User: The target is the dual-action ribosomal maturation protein DarP, from Legionellaceae.

Target sequence: MEDIKSKSQKKREADVLQKIGVKLIDLSKEKLDTLPLSPPLKQAILDAKKIKSHGAIRRQSQLIGKLMRADDSAAIIDAYEGLLAKERAQTAAFHELEQWRDRLINEGKDALTAFIDAYHPQDVQQLRQLVKKAIEEQQKQQNKGAARALFRFLRSCVE

Starting minibinder sequence: QSRASRAASRLALLQRMARILRHIEAEEEEAGEEHGEEEEEEEEEEYDDDDDDEEGQFRHERRRRRRFDRRHDYELLEYLEELLAMMRQQQQ

This is the structural model for those sequences.
Amino acid sequence: MEDIKSKSQKKREADVLQKIGVKLIDLSKEKLDTLPLSPPLKQAILDAKKIKSHGAIRRQSQLIGKLMRADDSAAIIDAYEGLLAKERAQTAAFHELEQWRDRLINEGKDALTAFIDAYHPQDVQQLRQLVKKAIEEQQKQQNKGAARALFRFLRSCVE
Amino acid sequence: QSRASRAASRLALLQRMARILRHIEAEEEEAGEEHGEEEEEEEEEEYDDDDDDEEGQFRHERRRRRRFDRRHDYELLEYLEELLAMMRQQQQ
Repeated sequence: MEDIKSKSQKKREADVLQKIGVKLIDLSKEKLDTLPLSPPLKQAILDAKKIKSHGAIRRQSQLIGKLMRADDSAAIIDAYEGLLAKERAQTAAFHELEQWRDRLINEGKDALTAFIDAYHPQDVQQLRQLVKKAIEEQQKQQNKGAARALFRFLRSCVE
Repeated sequence: QSRASRAASRLALLQRMARILRHIEAEEEEAGEEHGEEEEEEEEEEYDDDDDDEEGQFRHERRRRRRFDRRHDYELLEYLEELLAMMRQQQQ
């Protein structure tokens, strides 16, 4: 019941590793540098970014799969999932700030009090002024960037 | 390391692999479904030079290849989910 793997299981696990390794091609070099990739594996992924022919890409993908199996794939997979989770959290945080912007514009003082209590911004007077300008632009049906300026301020409060 | 500890470690690894494959499938599904909001008249409006994008054939071929790869990925994910289900039952 423990570790007995058939040839079919080994093949399918190898295919999964290859698929994951190929997906790493989509990562920026900066993000790749955060993963525990051996030098040969990292170079193979970077080289794959430059390939335009689909036949050459298929061969490079097979090489990446081979190198994944020879590397510490458990560590790589763990780190990659951590990266994906971090990106998901960043996306969720960005959407939460968009919701705060909209609440501050549409709900006024109640939202302002709630934001201050949640984030303790250092410059509450600037926040009030930015919210006021964004409300005024919305009421006049203007788009002069007050909402974008408010969002930038909110983002700086949580970074 | 005990046999139970190794089994738990393998289960955790397979769970992470399945989550990553689900993420890959969701990204590919989102990319495949995002298509229908181009405005109607921009197709030929700006024709100055023949800056070919690389070849319309490559774009069509990439979409066809993506659909074939997605079926294989779905089969891999299904395999992992079945394996995980069997391993959970054996641990109960």

Reply: All structures and binding effects described here are computed predictions rather than measurements.

User: What happens with binder substitutions R3->H, R10->S, L13->V and D73->E? R3 has no steady contact, R10 and D73 form salt bridges with target E13 and K19 respectively, and L13 rests on target A74 and I77.

Reply: Predicted binding is reduced, and the pose shifts. Both salt bridges disappear, and the shorter V13 reaches only target A74. These losses probably add up, and the starting sequence remains the working design.

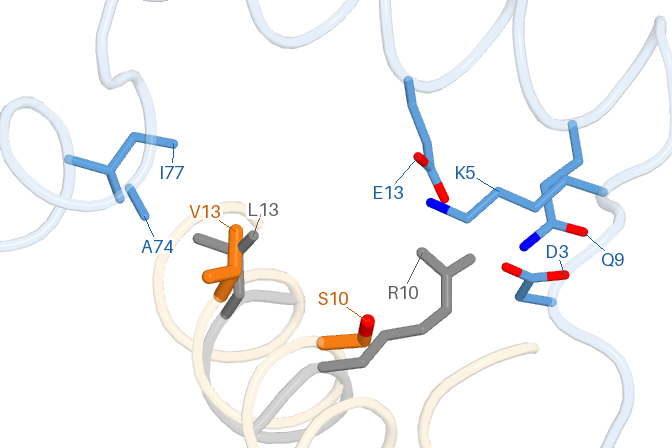
Binder L13->V and R10->S near target E13, A74 and I77, with old side chains gray, new ones orange and target residues blue. The close-ups each come from a single predicted structure, whose polar contacts are dashed; only those that persist from model to model count as bonds in the text.

User: What about R16->Y and I20->M in the binder's first helix? R16 lies against target D78 and E81, pairing with D78's charge, while binder I20 touches target I20, Y80 and E81.

Reply: The pair is predicted to be harmful. Y16 hydrogen-bonds to target D78 and M20 spreads onto target I77 and L84, but binder L13 and M17 lose I77. The new packing may not repay the lost salt bridge.

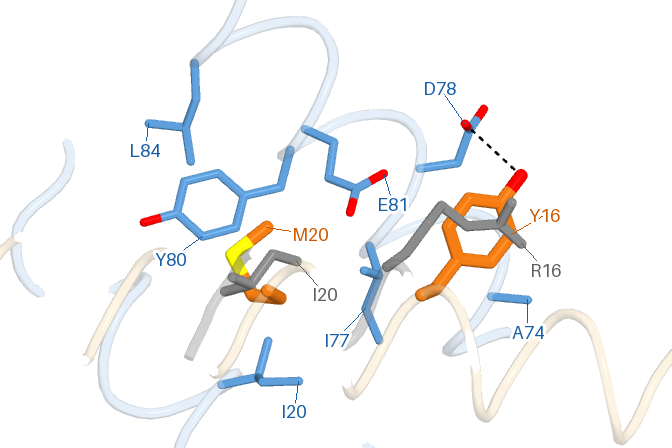
Binder I20->M and R16->Y near target I20, I77, D78 and L84.

User: Suppose R16->L replaces that arginine, and L76->K replaces the third-helix leucine lying on target D15 and V16?

Reply: Predicted binding is reduced, with an altered pose. L16 touches target I77, D78 and E81 but cannot neutralize either acid. K76 touches target V16 without pairing with D15, so it probably leaves a charge on a nonpolar patch.

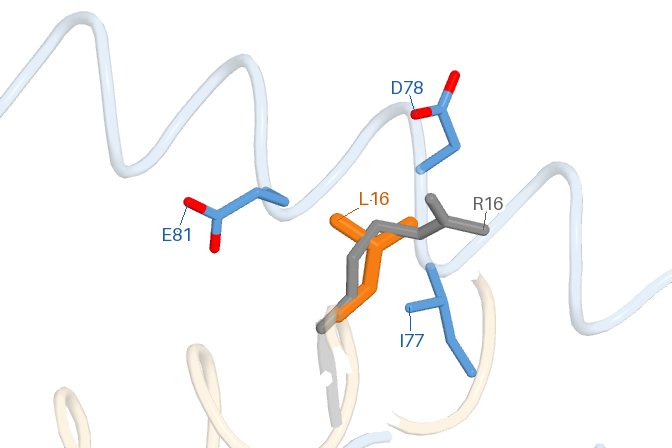
Binder R16->L near target I77, D78 and E81.

User: How do L13->D and L80->A fare? These binder leucines cover target A74 and I77, and target V16, respectively.

Reply: They are predicted to be very harmful, and no reliable pose emerges. Aspartate is costly to bury and alanine covers little surface, so both ends of the hydrophobic contact may suffer.

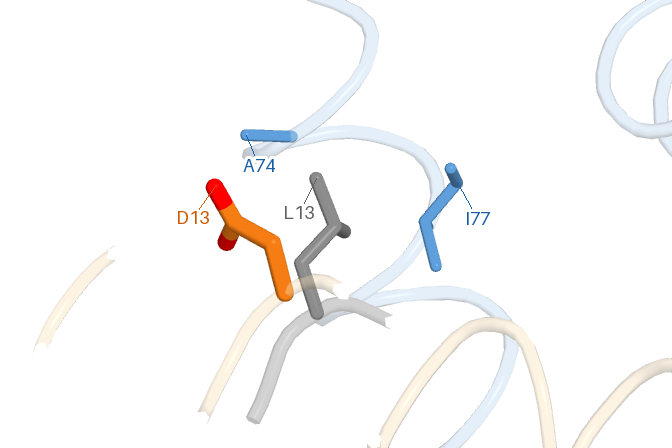
Binder L13->D near target A74 and I77.

User: Consider R3->K, R16->W, I20->Y and Q90->F. Binder R3 and Q90 lack steady contacts, while R16 and I20 both border target E81.

Reply: Predicted binding is greatly reduced, and the binder's placement becomes uncertain. The rings at 16 and 20 may crowd the target helix, and the bridge to target D78 is again impossible.

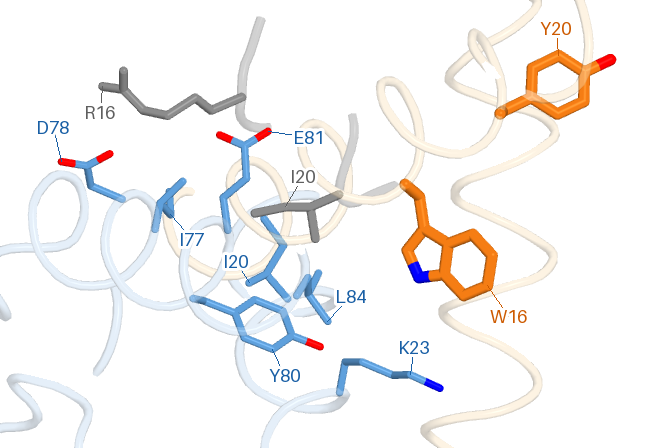
Binder R16->W and I20->Y near target I20, D78 and Y80, with the variant overlaid on the earlier design's pose.

User: And M17->L, L21->M, I24->M and L76->K? Binder M17 touches target V16, L17, I20 and I77; L21 touches V16 and K19; I24 touches K19 and K23; and L76 touches D15 and V16.

Reply: This set is predicted to be strongly harmful, leaving no dependable pose. It reshapes much of the hydrophobic face while adding a charge beside target V16, and no single substitution can be blamed.

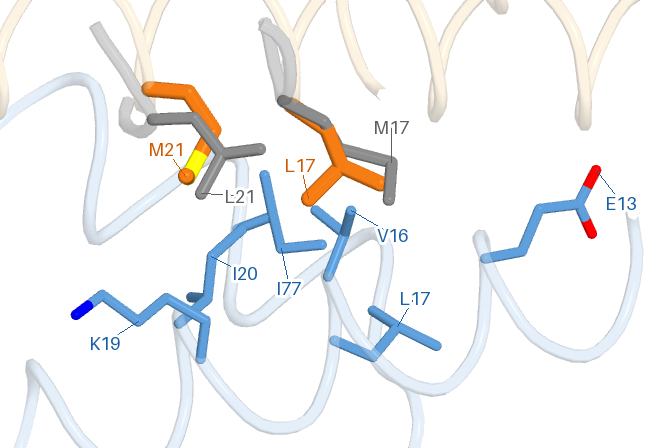
Binder M17->L and L21->M near target V16, L17, K19 and I20.

User: What of R3->V, D73->E, L80->A and L83->F? Binder R3 has no steady partner, D73 pairs with target K19, L80 covers target V16, and L83 only grazes target Q9.

Reply: Predicted binding is sharply reduced, and the complex cannot be modelled with confidence. D73->E and L80->A each appeared in an earlier losing variant, which makes both suspects without isolating either.

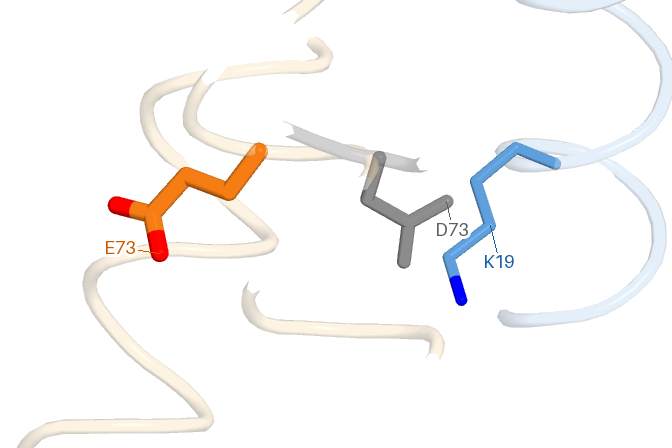
Binder D73->E near target K19, with the variant superimposed on the earlier design's pose.

User: Take R10->K, L21->V, L76->E and Q90->R. Binder R10 pairs with target E13, L21 and L76 both touch target V16, and Q90 has no steady contact.

Reply: The combination is predicted to be very harmful, with no trustworthy pose. Valine offers less cover for target V16, and glutamate at 76 may be repelled by target D15.

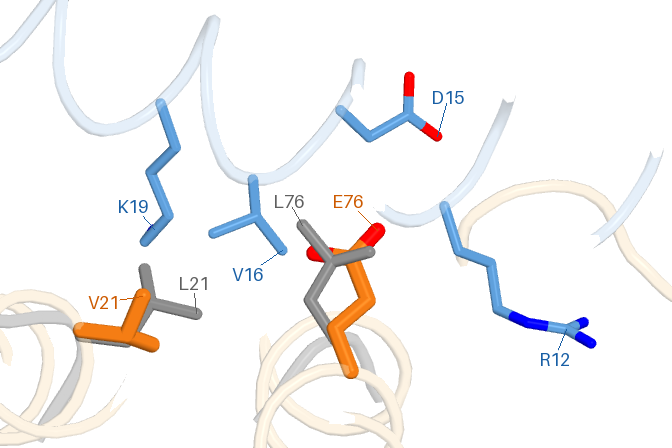
Binder L76->E and L21->V near target D15, V16 and K19.

User: How about E27->R and L80->I? Binder E27 forms a salt bridge with target K23, and L80 sits on target V16.

Reply: Predicted binding is reduced, and the pose is doubtful. Arginine could repel target K23, while isoleucine, branching close to the backbone, may fit V16 less well than leucine.

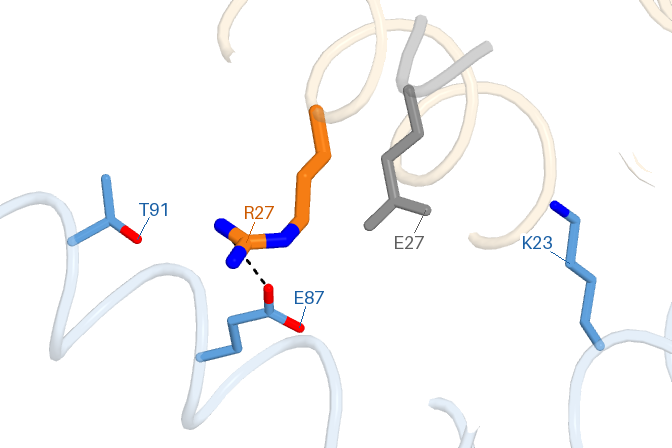
Binder E27->R near target K23 and E87.

User: What do I20->V and F68->A do? Binder I20 meets target I20, Y80 and E81, while F68 has no steady contact.

Reply: Predicted binding is essentially unchanged. V20 keeps the same partners, although neighboring binder residues lose some contact with target I77 and E81. A smaller branched side chain seems tolerated, but neither substitution is carried forward.

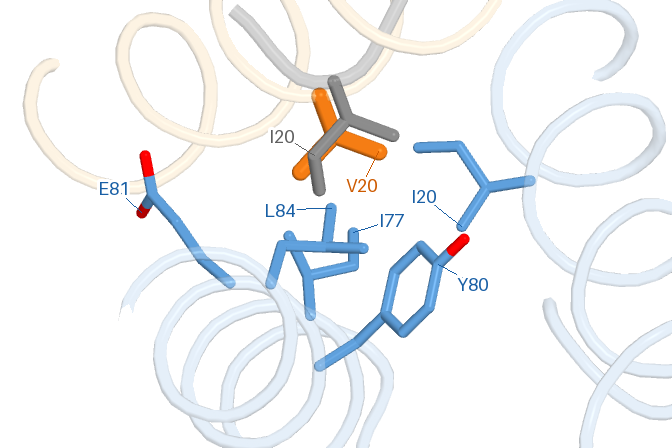
Binder I20->V near target I20, Y80 and E81.

User: What about E43->A and D73->S? Binder E43, in the second helix, has no steady contact, and D73 is the salt-bridge partner of target K19.

Reply: Predicted binding is improved, and both substitutions enter the working design. S73 hydrogen-bonds to target K19, the pose shifts, and binder L76 gains target R12. A small polar side chain may let the helix settle better, although E43->A could also contribute.

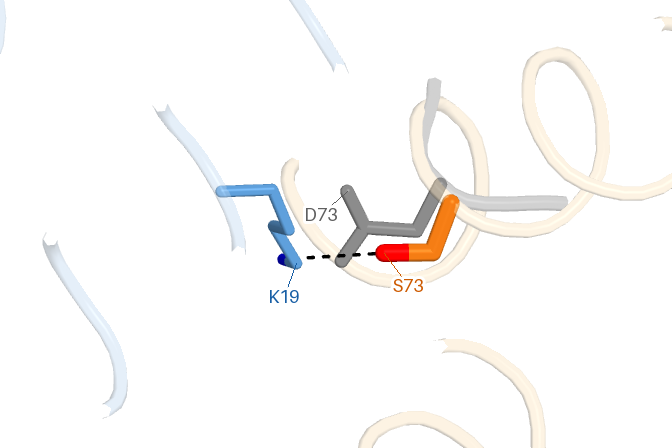
Binder D73->S near target K19.

User: On that working design, how do M17->F and I24->Q fare? Binder M17 nestles among target V16, L17, I20 and I77, and I24 lies toward target K23.

Reply: Predicted binding is greatly reduced, and no convincing pose remains. A rigid ring may not fit where flexible methionine does, and glutamine gives up nonpolar surface at 24.

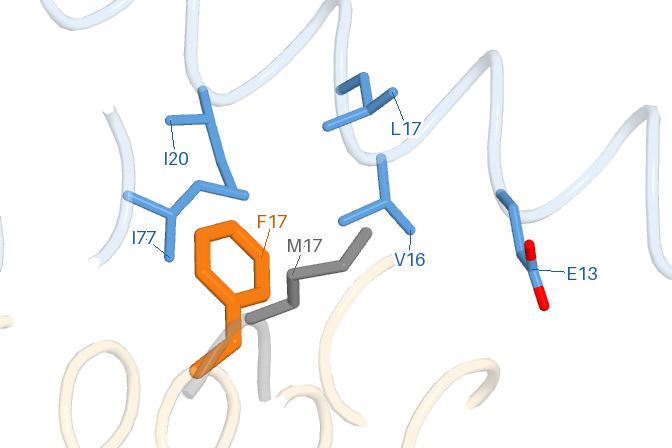
Binder M17->F near target V16, L17, I20 and I77, with the variant placed on the earlier design's pose.

User: Consider L21->M, E27->H, H72->Q and Y79->F. Binder L21 now touches target K19, E27 pairs with K23, H72 brushes D15, and Y79 lies on Q9 and R12.

Reply: These are predicted to be helpful, and all join the working design. M21 reaches target V16 as well as K19, F79 adds target E13, and Q72 skims K19. H27 has no steady partner, but binder E28 now packs against target K23. Better packing may explain the gain, and it suggests L21->M was not the main problem in its earlier variant.

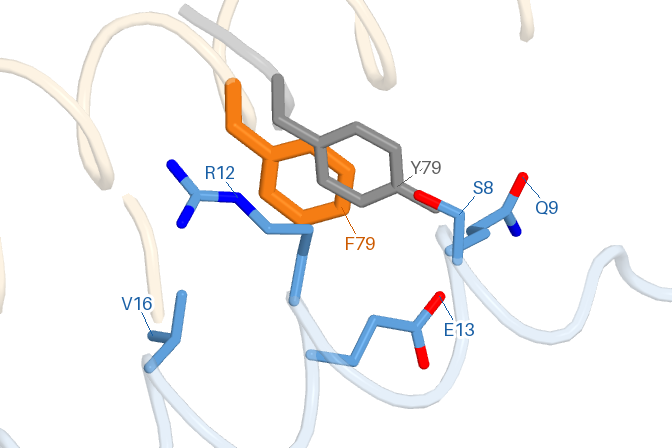
Binder Y79->F near target Q9, R12 and E13.

User: What happens with M17->L, E28->T, D51->V and L83->E? Binder M17 holds its hydrophobic cluster, E28 bridges to target K19 and K23, the loop residue D51 has no steady contact, and L83 rests on target Q9.

Reply: The variant is predicted to be harmful. L17 keeps target V16 and I77 but loses target L17 and I20, and T28 loses both lysines. E83 hydrogen-bonds to target Q9, which apparently does not compensate.

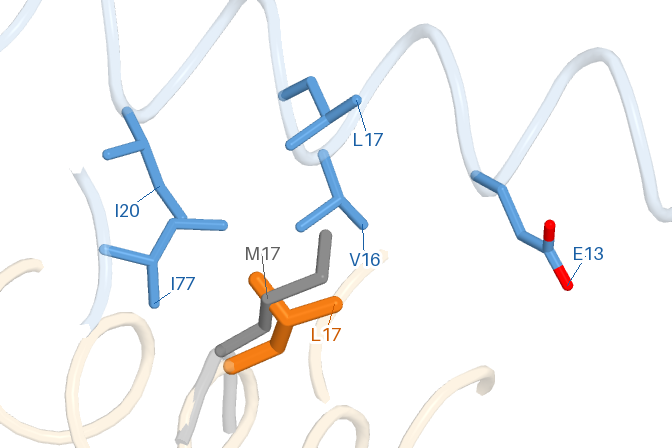
Binder M17->L near target V16, L17, I20 and I77.

User: And I24->Y, R65->D, S73->A and F79->I? Binder I24 touches target I20 and K23, R65 touches H54, S73 hydrogen-bonds to K19, and F79 covers Q9, R12 and E13.

Reply: Predicted binding is severely reduced, and the binder has no reliable placement. Losing the hydroxyl at 73 or the flat ring at 79 could matter, as could extra bulk at 24 or the reversed charge at 65.

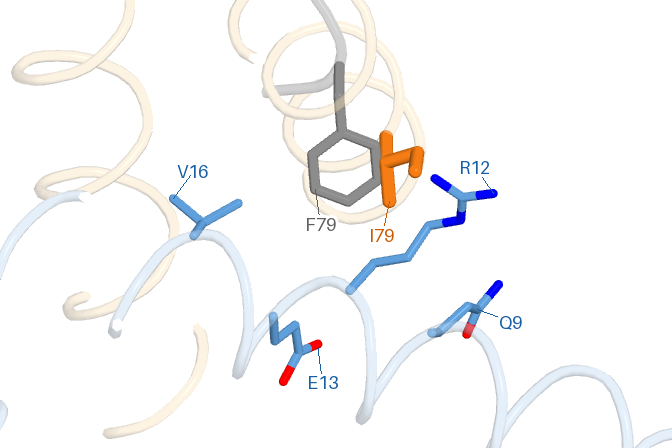
Binder F79->I near target Q9, R12 and E13.

User: What about H23->A and E37->R? Binder H23 leans on target L84, and E37, in the second helix, has no steady contact.

Reply: Predicted binding is improved, so both are carried forward. A23 hardly reaches target L84, and R37 has no steady partner. Binder L14 and M17 gain target E13 and R16 gains A74, while some contacts with target I77 and E81 fade. Alanine may favor the helix, but the contacts do not clearly explain the gain.

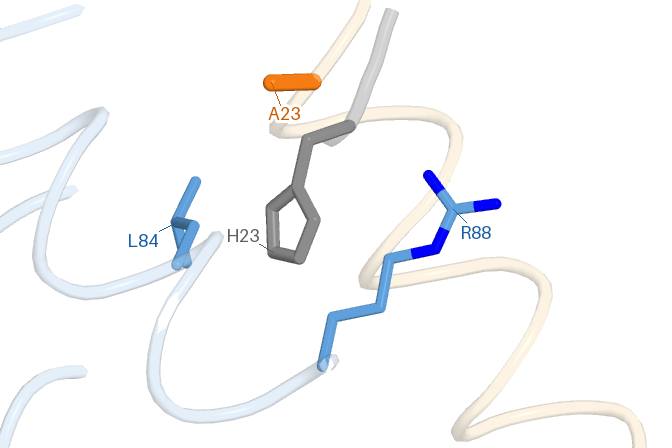
Binder H23->A near target L84 and R88.

User: Which design is best overall, and what does this target want from a binder?

Reply: The best carries L21->M, H23->A, E27->H, E37->R, E43->A, H72->Q, D73->S and Y79->F. Its predicted binding is greatly improved over the start, and its interface is modelled with confidence.

Final sequence: QSRASRAASRLALLQRMARIMRAIEAHEEEAGEEHGREEEEEAEEEYDDDDDDEEGQFRHERRRRRRFDRRQSYELLEFLEELLAMMRQQQQ

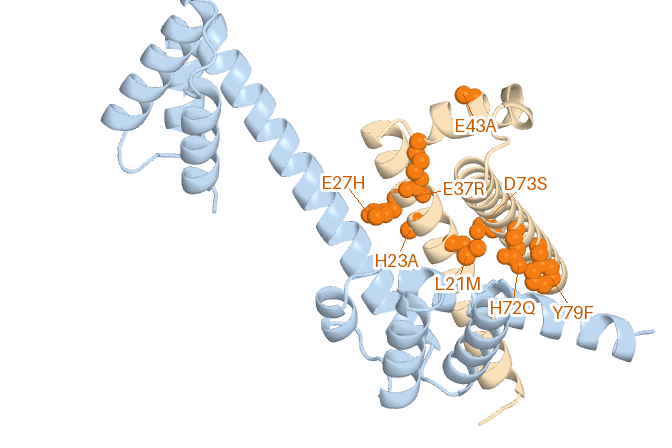
The whole final complex, with the target pale blue, the binder pale orange and side chains that differ from the start as orange spheres.

The predictions favor a hydrophobic face built from the binder's first and third helices, covering target V16, I20, I77 and Y80. Its center suits flexible methionines at binder positions 17 and 21, isoleucine or valine at 20, isoleucine at 24, and leucines at 76 and 80. Binder L13 covers target A74, and an aromatic ring at 79 lies along target Q9, R12 and E13.

Around that face, they favor complementary charges. Binder R10 pairs with target E13, and R16 and R19 serve the acidic patch of target D78 and E81. Binder E28 and D69 meet target K23, D69 and Q72 engage target K19, and E30 pairs with target R88. Binder H27 ends up against target L84 and hydrogen-bonded to E87. Serine at binder position 73 and alanine at 23 both accompany predicted gains.

The predictions disfavor charges at binder positions 13 and 76, large rings at 17, 20 and 24, shrinking L13 or L80, and replacing R16 with an uncharged residue. Because every variant combines substitutions, these preferences are inferred from groups rather than established for single residues.